# Minibinder variants against NADH-quinone oxidoreductase subunit C

The target was bacterial NADH-quinone oxidoreductase subunit C.

Target sequence: MDMAINKLQAQFPDEIVDVYEFRGDATVTVKPEKLVEICEFLRDDPETSFRYLSSVSGVDYHPASPRFAATYHLYSHQNRNRIALKAFCANDDAPALPSVVSVWSTADWHEREAYDLVGIKFSGHPDLRRILTPPECEGYHPLRKDYPQEGY

Starting binder sequence: LRELRRRAIRAMRAFNRVSEGPPAALTSPEGRRITREMYRAKVKYYGLLAAAVTDRRRKRDIQKLADRSRIHLDRAEAEAAERARQ

Predicted structure:
Amino acid sequence: MDMAINKLQAQFPDEIVDVYEFRGDATVTVKPEKLVEICEFLRDDPETSFRYLSSVSGVDYHPASPRFAATYHLYSHQNRNRIALKAFCANDDAPALPSVVSVWSTADWHEREAYDLVGIKFSGHPDLRRILTPPECEGYHPLRKDYPQEGY
Amino acid sequence: LRELRRRAIRAMRAFNRVSEGPPAALTSPEGRRITREMYRAKVKYYGLLAAAVTDRRRKRDIQKLADRSRIHLDRAEAEAAERARQ
Repeated sequence: MDMAINKLQAQFPDEIVDVYEFRGDATVTVKPEKLVEICEFLRDDPETSFRYLSSVSGVDYHPASPRFAATYHLYSHQNRNRIALKAFCANDDAPALPSVVSVWSTADWHEREAYDLVGIKFSGHPDLRRILTPPECEGYHPLRKDYPQEGY
Repeated sequence: LRELRRRAIRAMRAFNRVSEGPPAALTSPEGRRITREMYRAKVKYYGLLAAAVTDRRRKRDIQKLADRSRIHLDRAEAEAAERARQ
């Protein structure tokens, strides 16, 4: 795990906001602007080789600001290890992040799920449409902490 | 369907709360249990929702989410069974 963190810090020194590490598990918080490039590096570098995106989870930190983040859980079969990336959305009123579908095609479904449930838009996603919420519930994102729970 | 949605949202919120803490919280026994419960709830809800939706494209998209959730659930349950044997 230290190897991947060291490579990220060397390759993207201005992009690393925070590193949390405990017993070989790491979460690296990165600025959103170069998220795609960071993901491509982690996937393609021969020693990191994070070729699998396990999940993308949207998180609402209300009432904190920045309010919205996405967490990306990556896995390397080569190294039998995982890393989490976290990126905060710059604008609480219009939360958005670059899509990573170009890096891992499975991001397609995870980003659509996060958009539907939390309301983070993924710029560059080829087909960002709501799939879980009926059209009559436009503007409703059930995992947001400040929205009514219509699913009583 | 409505009850399954409520259970899935509750389970996803529990997972998110653990995710707000240190990454080690997700790999703890409690974090693993919460993760399995979330995937179980997603599998049930997305599966029934896909059956109920009439739009063919939306139905296919929801079924893919259900299938993805099943893969994660099966992996998580296999890991739990392996730990129980140790």

All structures and effects on binding were computed from a model's assessment of the interface, and none was measured.

## Round 1: Position 42

The first mutation put leucine in place of Lys42, a residue in binder helix 3 that formed a salt bridge with target Glu113. The variant was expected to be a weaker binder than the starting design, which remained the running best. It could not be placed reliably on the target, so its contacts were unknown. Removing the positive charge opposite Glu113 was a plausible cause.

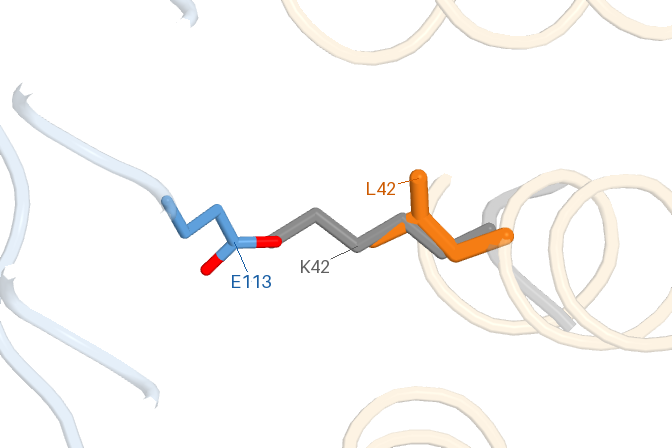
Leucine (orange) in place of binder Lys42 (gray), with target Glu113 (blue). Only one of the repeated predictions is pictured each time, with dashes for its possible hydrogen bonds; only those that persist from model to model count as bonds in the text.

## Round 2: Position 68

Leucine went in place of Arg68 in helix 4. The arginine had rested against target Thr106 and His110, hydrogen bonding to His110 and the Leu53 backbone. A far stronger binder was expected, and this became the running best.

Leu68 lay against target His110 without those bonds, suggesting that the site suited a compact hydrophobic side chain better than a long, charged one. Distant contacts shifted too: binder Phe15 reached target His73, while binder Pro23 left target Tyr20 and Thr27.

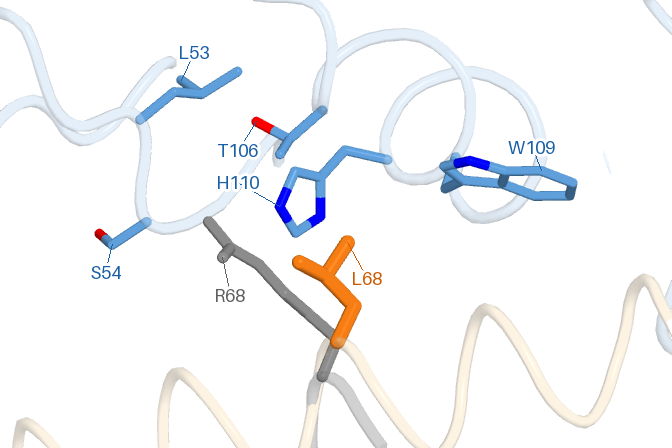
Leucine in place of binder Arg68, with target Leu53, Thr106 and His110.

## Round 3: Position 27

In helix 2, leucine was tried in place of binder Thr27, which hydrogen bonded to target Asp25 through side chain and backbone and touched target Arg82. This design was expected to be a far weaker binder and was dropped. Leu27 still touched Asp25, but the hydrogen bonds disappeared, as did one from the backbone of binder Leu26. Leucine has no hydroxyl, so it probably left the carboxylate poorly partnered.

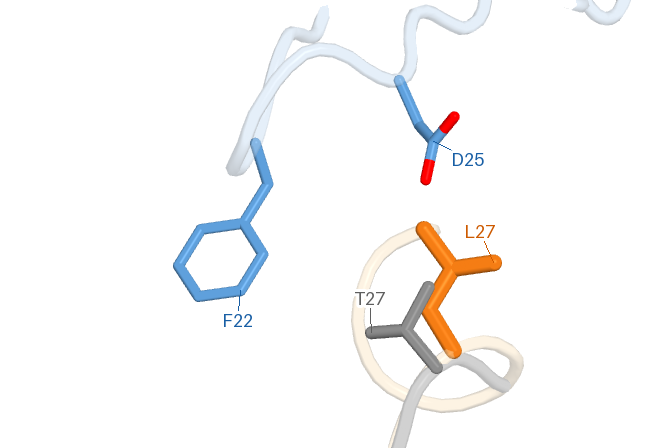
Leucine in place of binder Thr27, with target Phe22 and Asp25 and the old binder overlaid on the new pose.

## Round 4: Position 26

The next variant carried lysine in place of Leu26, whose backbone in helix 2 hydrogen bonded to target Asp25. The expectation was a weaker binder, so leucine stayed. Lys26 lay against target His73 and lacked the backbone bond, while binder Phe15 lost its own contact with His73. The charged side chain may have changed how this helix was seated.

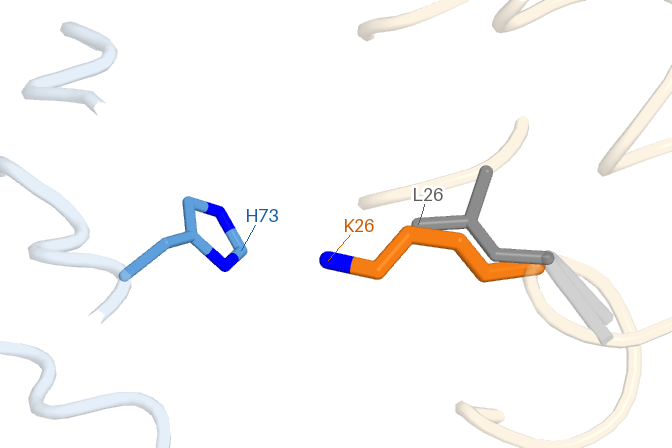
Lysine in place of binder Leu26, with target His73 and the old binder superimposed on the new pose.

## Round 5: Position 58

Phenylalanine went in place of Arg58, a helix 4 residue that hydrogen bonded to the backbone of target Ile131 and Leu132. Expected to be a much weaker binder, the variant was set aside. The ring only grazed target Arg130, and binder Leu49 lost contact with target Leu132. This target loop appeared to need a hydrogen bond donor, which a phenyl ring could not supply.

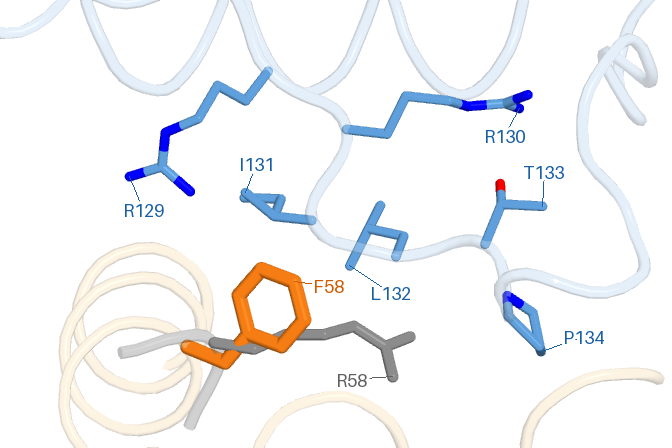
Phenylalanine in place of binder Arg58, with target residues Arg129 through Pro134.

## Round 6: Position 72

This round put glutamate in place of His72 in helix 4. The histidine had touched target Tyr52 and Ser54 and hydrogen bonded to Tyr52, His110 and the Ser54 backbone. The result was expected to be a stronger binder and became the running best.

Glu72 kept the bond to Tyr52 and the contact with Ser54. Among other shifts, binder Glu20 traded a hydrogen bond with target Tyr61 for a salt bridge with target Lys145. A carboxylate may have been a better acceptor for the Tyr52 hydroxyl, although the contacts did not clearly explain the gain.

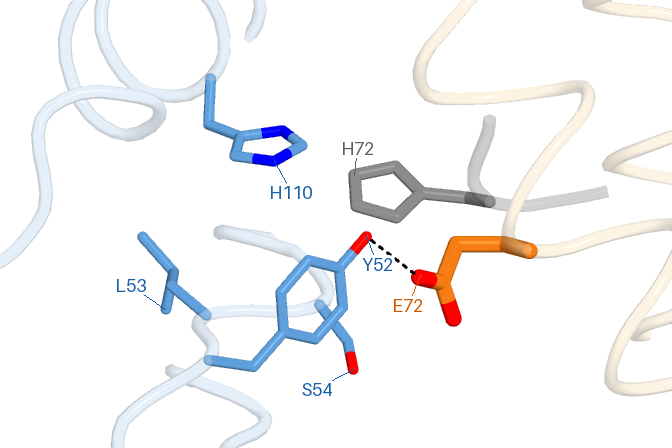
Glutamate in place of binder His72, with target Tyr52, Ser54 and His110.

## Round 7: Position 68

Glutamine was tried in place of binder Leu68, which sat against target Thr106 and His110. A far weaker binder was predicted, and leucine was retained. Gln68 touched His110 and hydrogen bonded to target Tyr52, but binder Asp61 lost its hold on target Trp109, and binder Arg58 its bond to the target Leu132 backbone. As with arginine, polar bonding here seemed a poor substitute for hydrophobic packing.

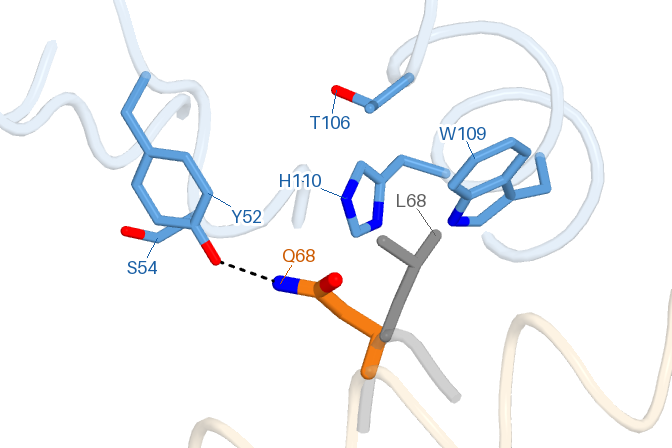
Glutamine in place of binder Leu68, with target Tyr52, Thr106, Trp109 and His110.

## Round 8: Position 15

In helix 1, tyrosine went in place of Phe15, which by then only brushed target Ser57. This variant was expected to be a stronger binder and took over as the running best. The added hydroxyl hydrogen bonded to target His73, with no changes elsewhere. A polar tip probably suited these polar neighbours better than a bare ring.

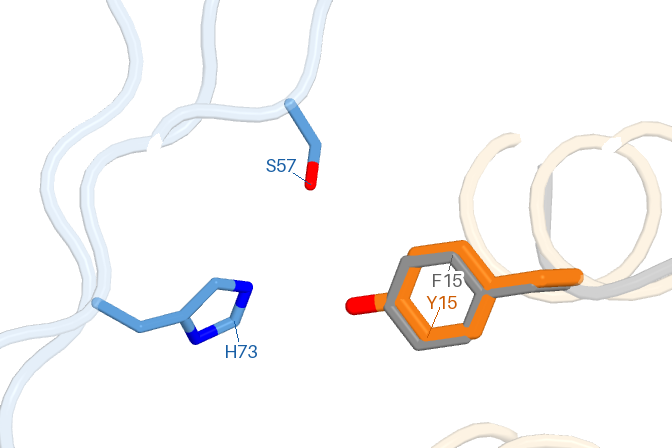
Tyrosine in place of binder Phe15, with target Ser57 and His73.

## Round 9: Position 6

Serine was put in place of Arg6, a helix 1 residue with no persistent target contact in the running best. Predicted binding was about the same, and arginine stayed. Ser6 only skimmed target Tyr152, so neither side chain seemed to contribute much.

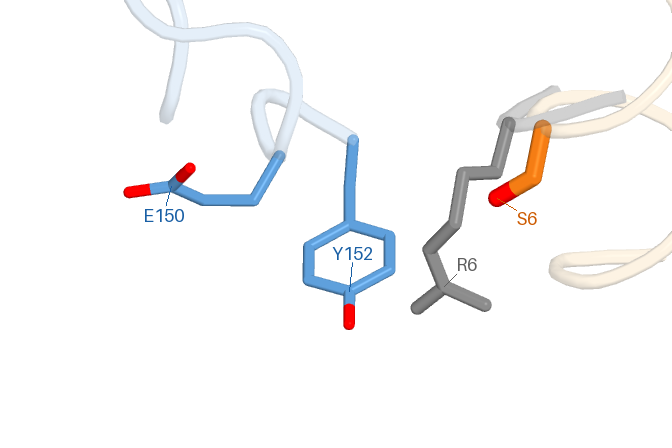
Serine in place of binder Arg6, with target Glu150 and Tyr152.

## Round 10: Position 2

Near the start of helix 1, lysine went in place of Arg2, which had no regular partner on the target. No appreciable change in binding was expected, and the mutation was not kept. Lysine found no partner either, consistent with a charge-preserving swap outside the interface.

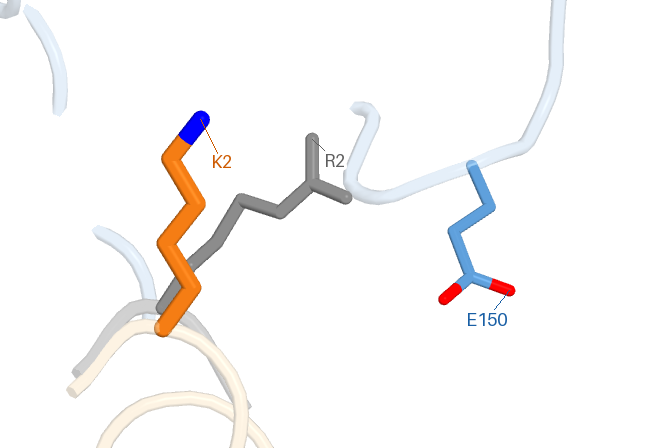
Lysine in place of binder Arg2, with target Glu150.

## Round 11: Positions 9 and 19

Helix 1 received phenylalanine in place of Ile9 and leucine in place of Ser19. Ile9 had touched target Pro142, while Ser19 had scarcely reached target Val59, Tyr61 and Lys86. The double mutant was expected to be a stronger binder, and both mutations entered the running best.

Phe9 nestled among target Leu117, Pro142, Leu143 and Tyr152. Leu19 rested on target Val59, and its backbone hydrogen bonded to Lys86. Fuller hydrophobic packing probably outweighed the losses, which included the bonds from binder Tyr15 to target His73 and from binder Arg13 to the target Pro142 backbone. Neither mutation was tested alone, so the credit could not be divided.

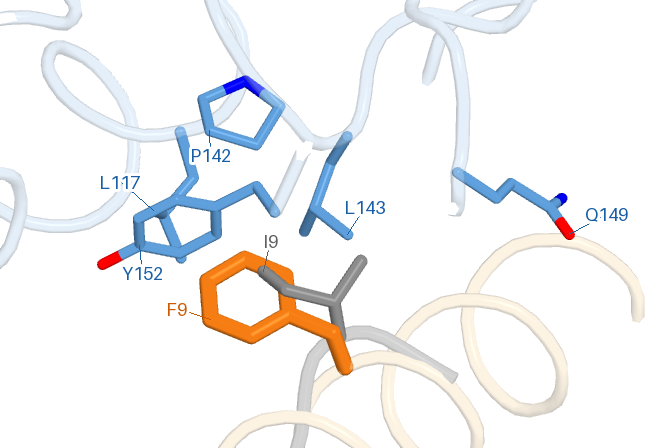
Phenylalanine in place of binder Ile9, with target Leu117, Pro142, Leu143 and Tyr152.

## Round 12: Position 71

Glutamate was tried in place of Ile71, a helix 4 residue in faint contact with target Tyr52. An equally strong binder, more or less, was expected, so isoleucine remained. Glu71 did hydrogen bond to Tyr52, but the bond may only have repaid the cost of drawing a carboxylate away from water.

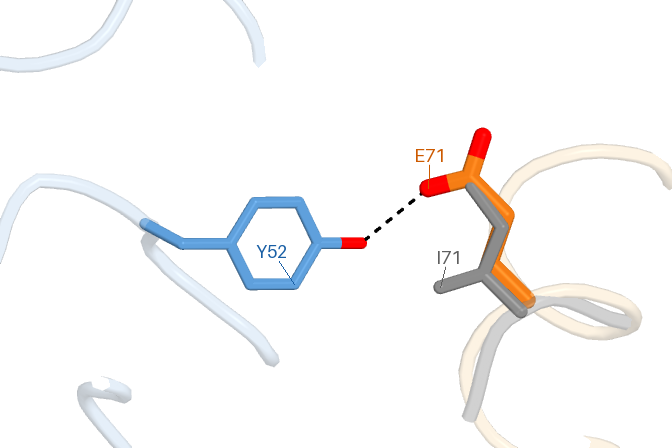
Glutamate in place of binder Ile71, with target Tyr52.

## Round 13: Position 17

This variant had leucine in place of Arg17, which lay in helix 1 against the similarly charged target Lys145. It was expected to bind about as well as the running best and was not carried forward. Leu17 made no lasting contact, so any relief from repulsion may have been offset by lost packing.

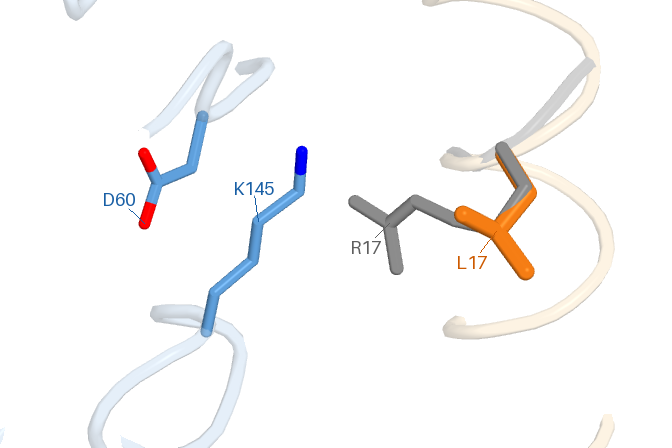
Leucine in place of binder Arg17, with target Asp60 and Lys145.

## Round 14: Position 15

Glutamate went in place of binder Tyr15, which now only grazed target Ser57 and His73. Expected binding hardly moved, and tyrosine was kept. Glu15 brushed Ser57, and binder Arg32 gained a salt bridge with target Asp25. With tyrosine's bond to His73 already gone, another polar residue probably had little to lose.

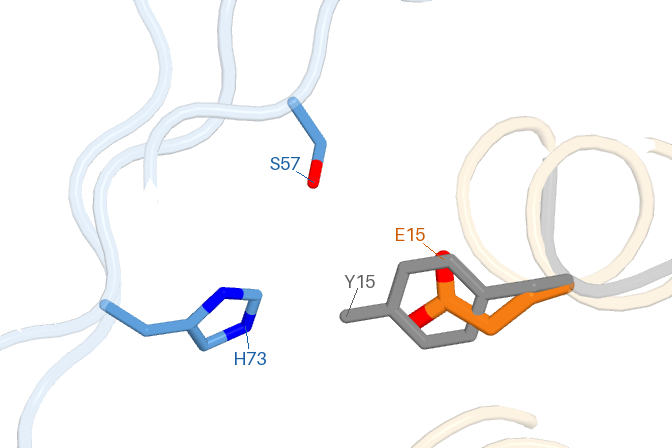
Glutamate in place of binder Tyr15, with target Ser57 and His73.

## Round 15: Position 20

In helix 1, glutamine was put in place of Glu20, which leaned on target Tyr61 and formed a salt bridge with target Lys145. The prediction was a comparable binder, leaving the running best unchanged. Gln20 touched target Val59 and Tyr61 and hydrogen bonded to Lys145 and the target Asp60 backbone. These contacts apparently made up for the lost charge pair.

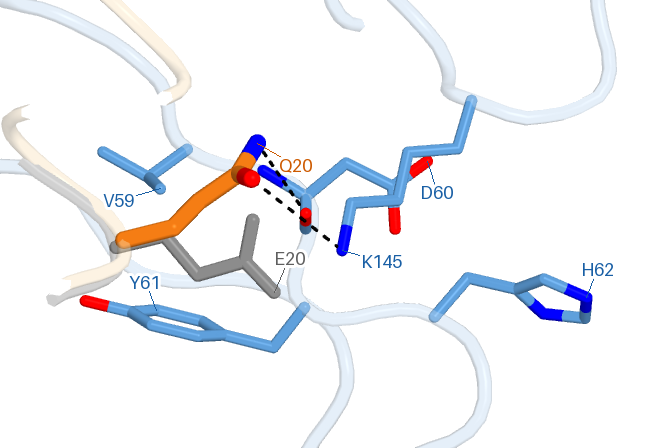
Glutamine in place of binder Glu20, with target Val59, Asp60, Tyr61 and Lys145.

## Round 16: Positions 68 and 75

Helix 4 received valine in place of Leu68 and isoleucine in place of Arg75. Leu68 had contacted target Thr106 and His110, and Arg75 had lain against target Tyr75. Together the mutations were expected to give a weaker binder, and neither was kept.

Val68 reached only His110, and Ile75 had no stable contact. Hydrogen bonds from binder Asp61 to target Trp109 and from binder Glu72 to target Ser54 also vanished. The shorter side chains may have lacked reach, and beta-branching tends to disfavour helices, but their separate effects were unresolved.

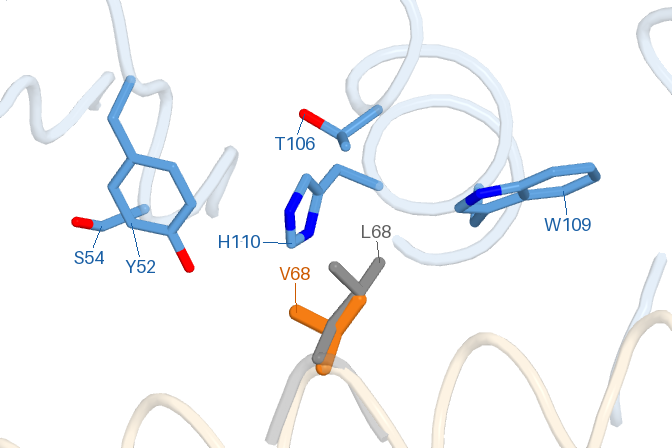
Valine in place of binder Leu68, with target Ser54, Thr106, Trp109 and His110.

## The best design

The design from round 11 ranked best overall and was expected to be a far stronger binder than the start. It carried Phe9, Tyr15, Leu19, Leu68 and Glu72, and its interface was predicted with confidence.

Final binder sequence: LRELRRRAFRAMRAYNRVLEGPPAALTSPEGRRITREMYRAKVKYYGLLAAAVTDRRRKRDIQKLADLSRIELDRAEAEAAERARQ

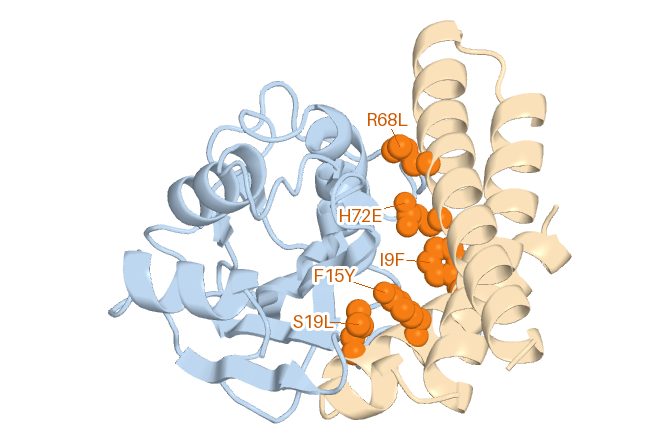
The final complex, with the target pale blue, the binder pale orange and side chains that differ from the start as orange spheres.

## What the target wants from a binder

In binder helix 4, the predictions favoured leucine at 68 against target Thr106 and His110, glutamate at 72 beside target Ser54, and arginine at 58 bonding to the target Leu132 backbone. Lysine was preferred to leucine at binder position 42, opposite target Glu113. Binder Tyr46, Asp61 and Leu65 covered the patch around target Trp109, Glu113, Ile131 and Leu132, but were never varied.

In helix 1, the predictions favoured larger hydrophobic residues at 9 and 19 as a pair, facing target Pro142 and Val59 respectively. Tyrosine beat phenylalanine at binder position 15, though glutamate later did about as well. Binder positions 2, 6, 17, 20 and 71 were indifferent to the mutations tried.

The changes to avoid, by these predictions, were nonpolar replacements for binder Thr27, Lys42 or Arg58, lysine at 26, arginine or glutamine at 68, and valine at 68 combined with isoleucine at 75.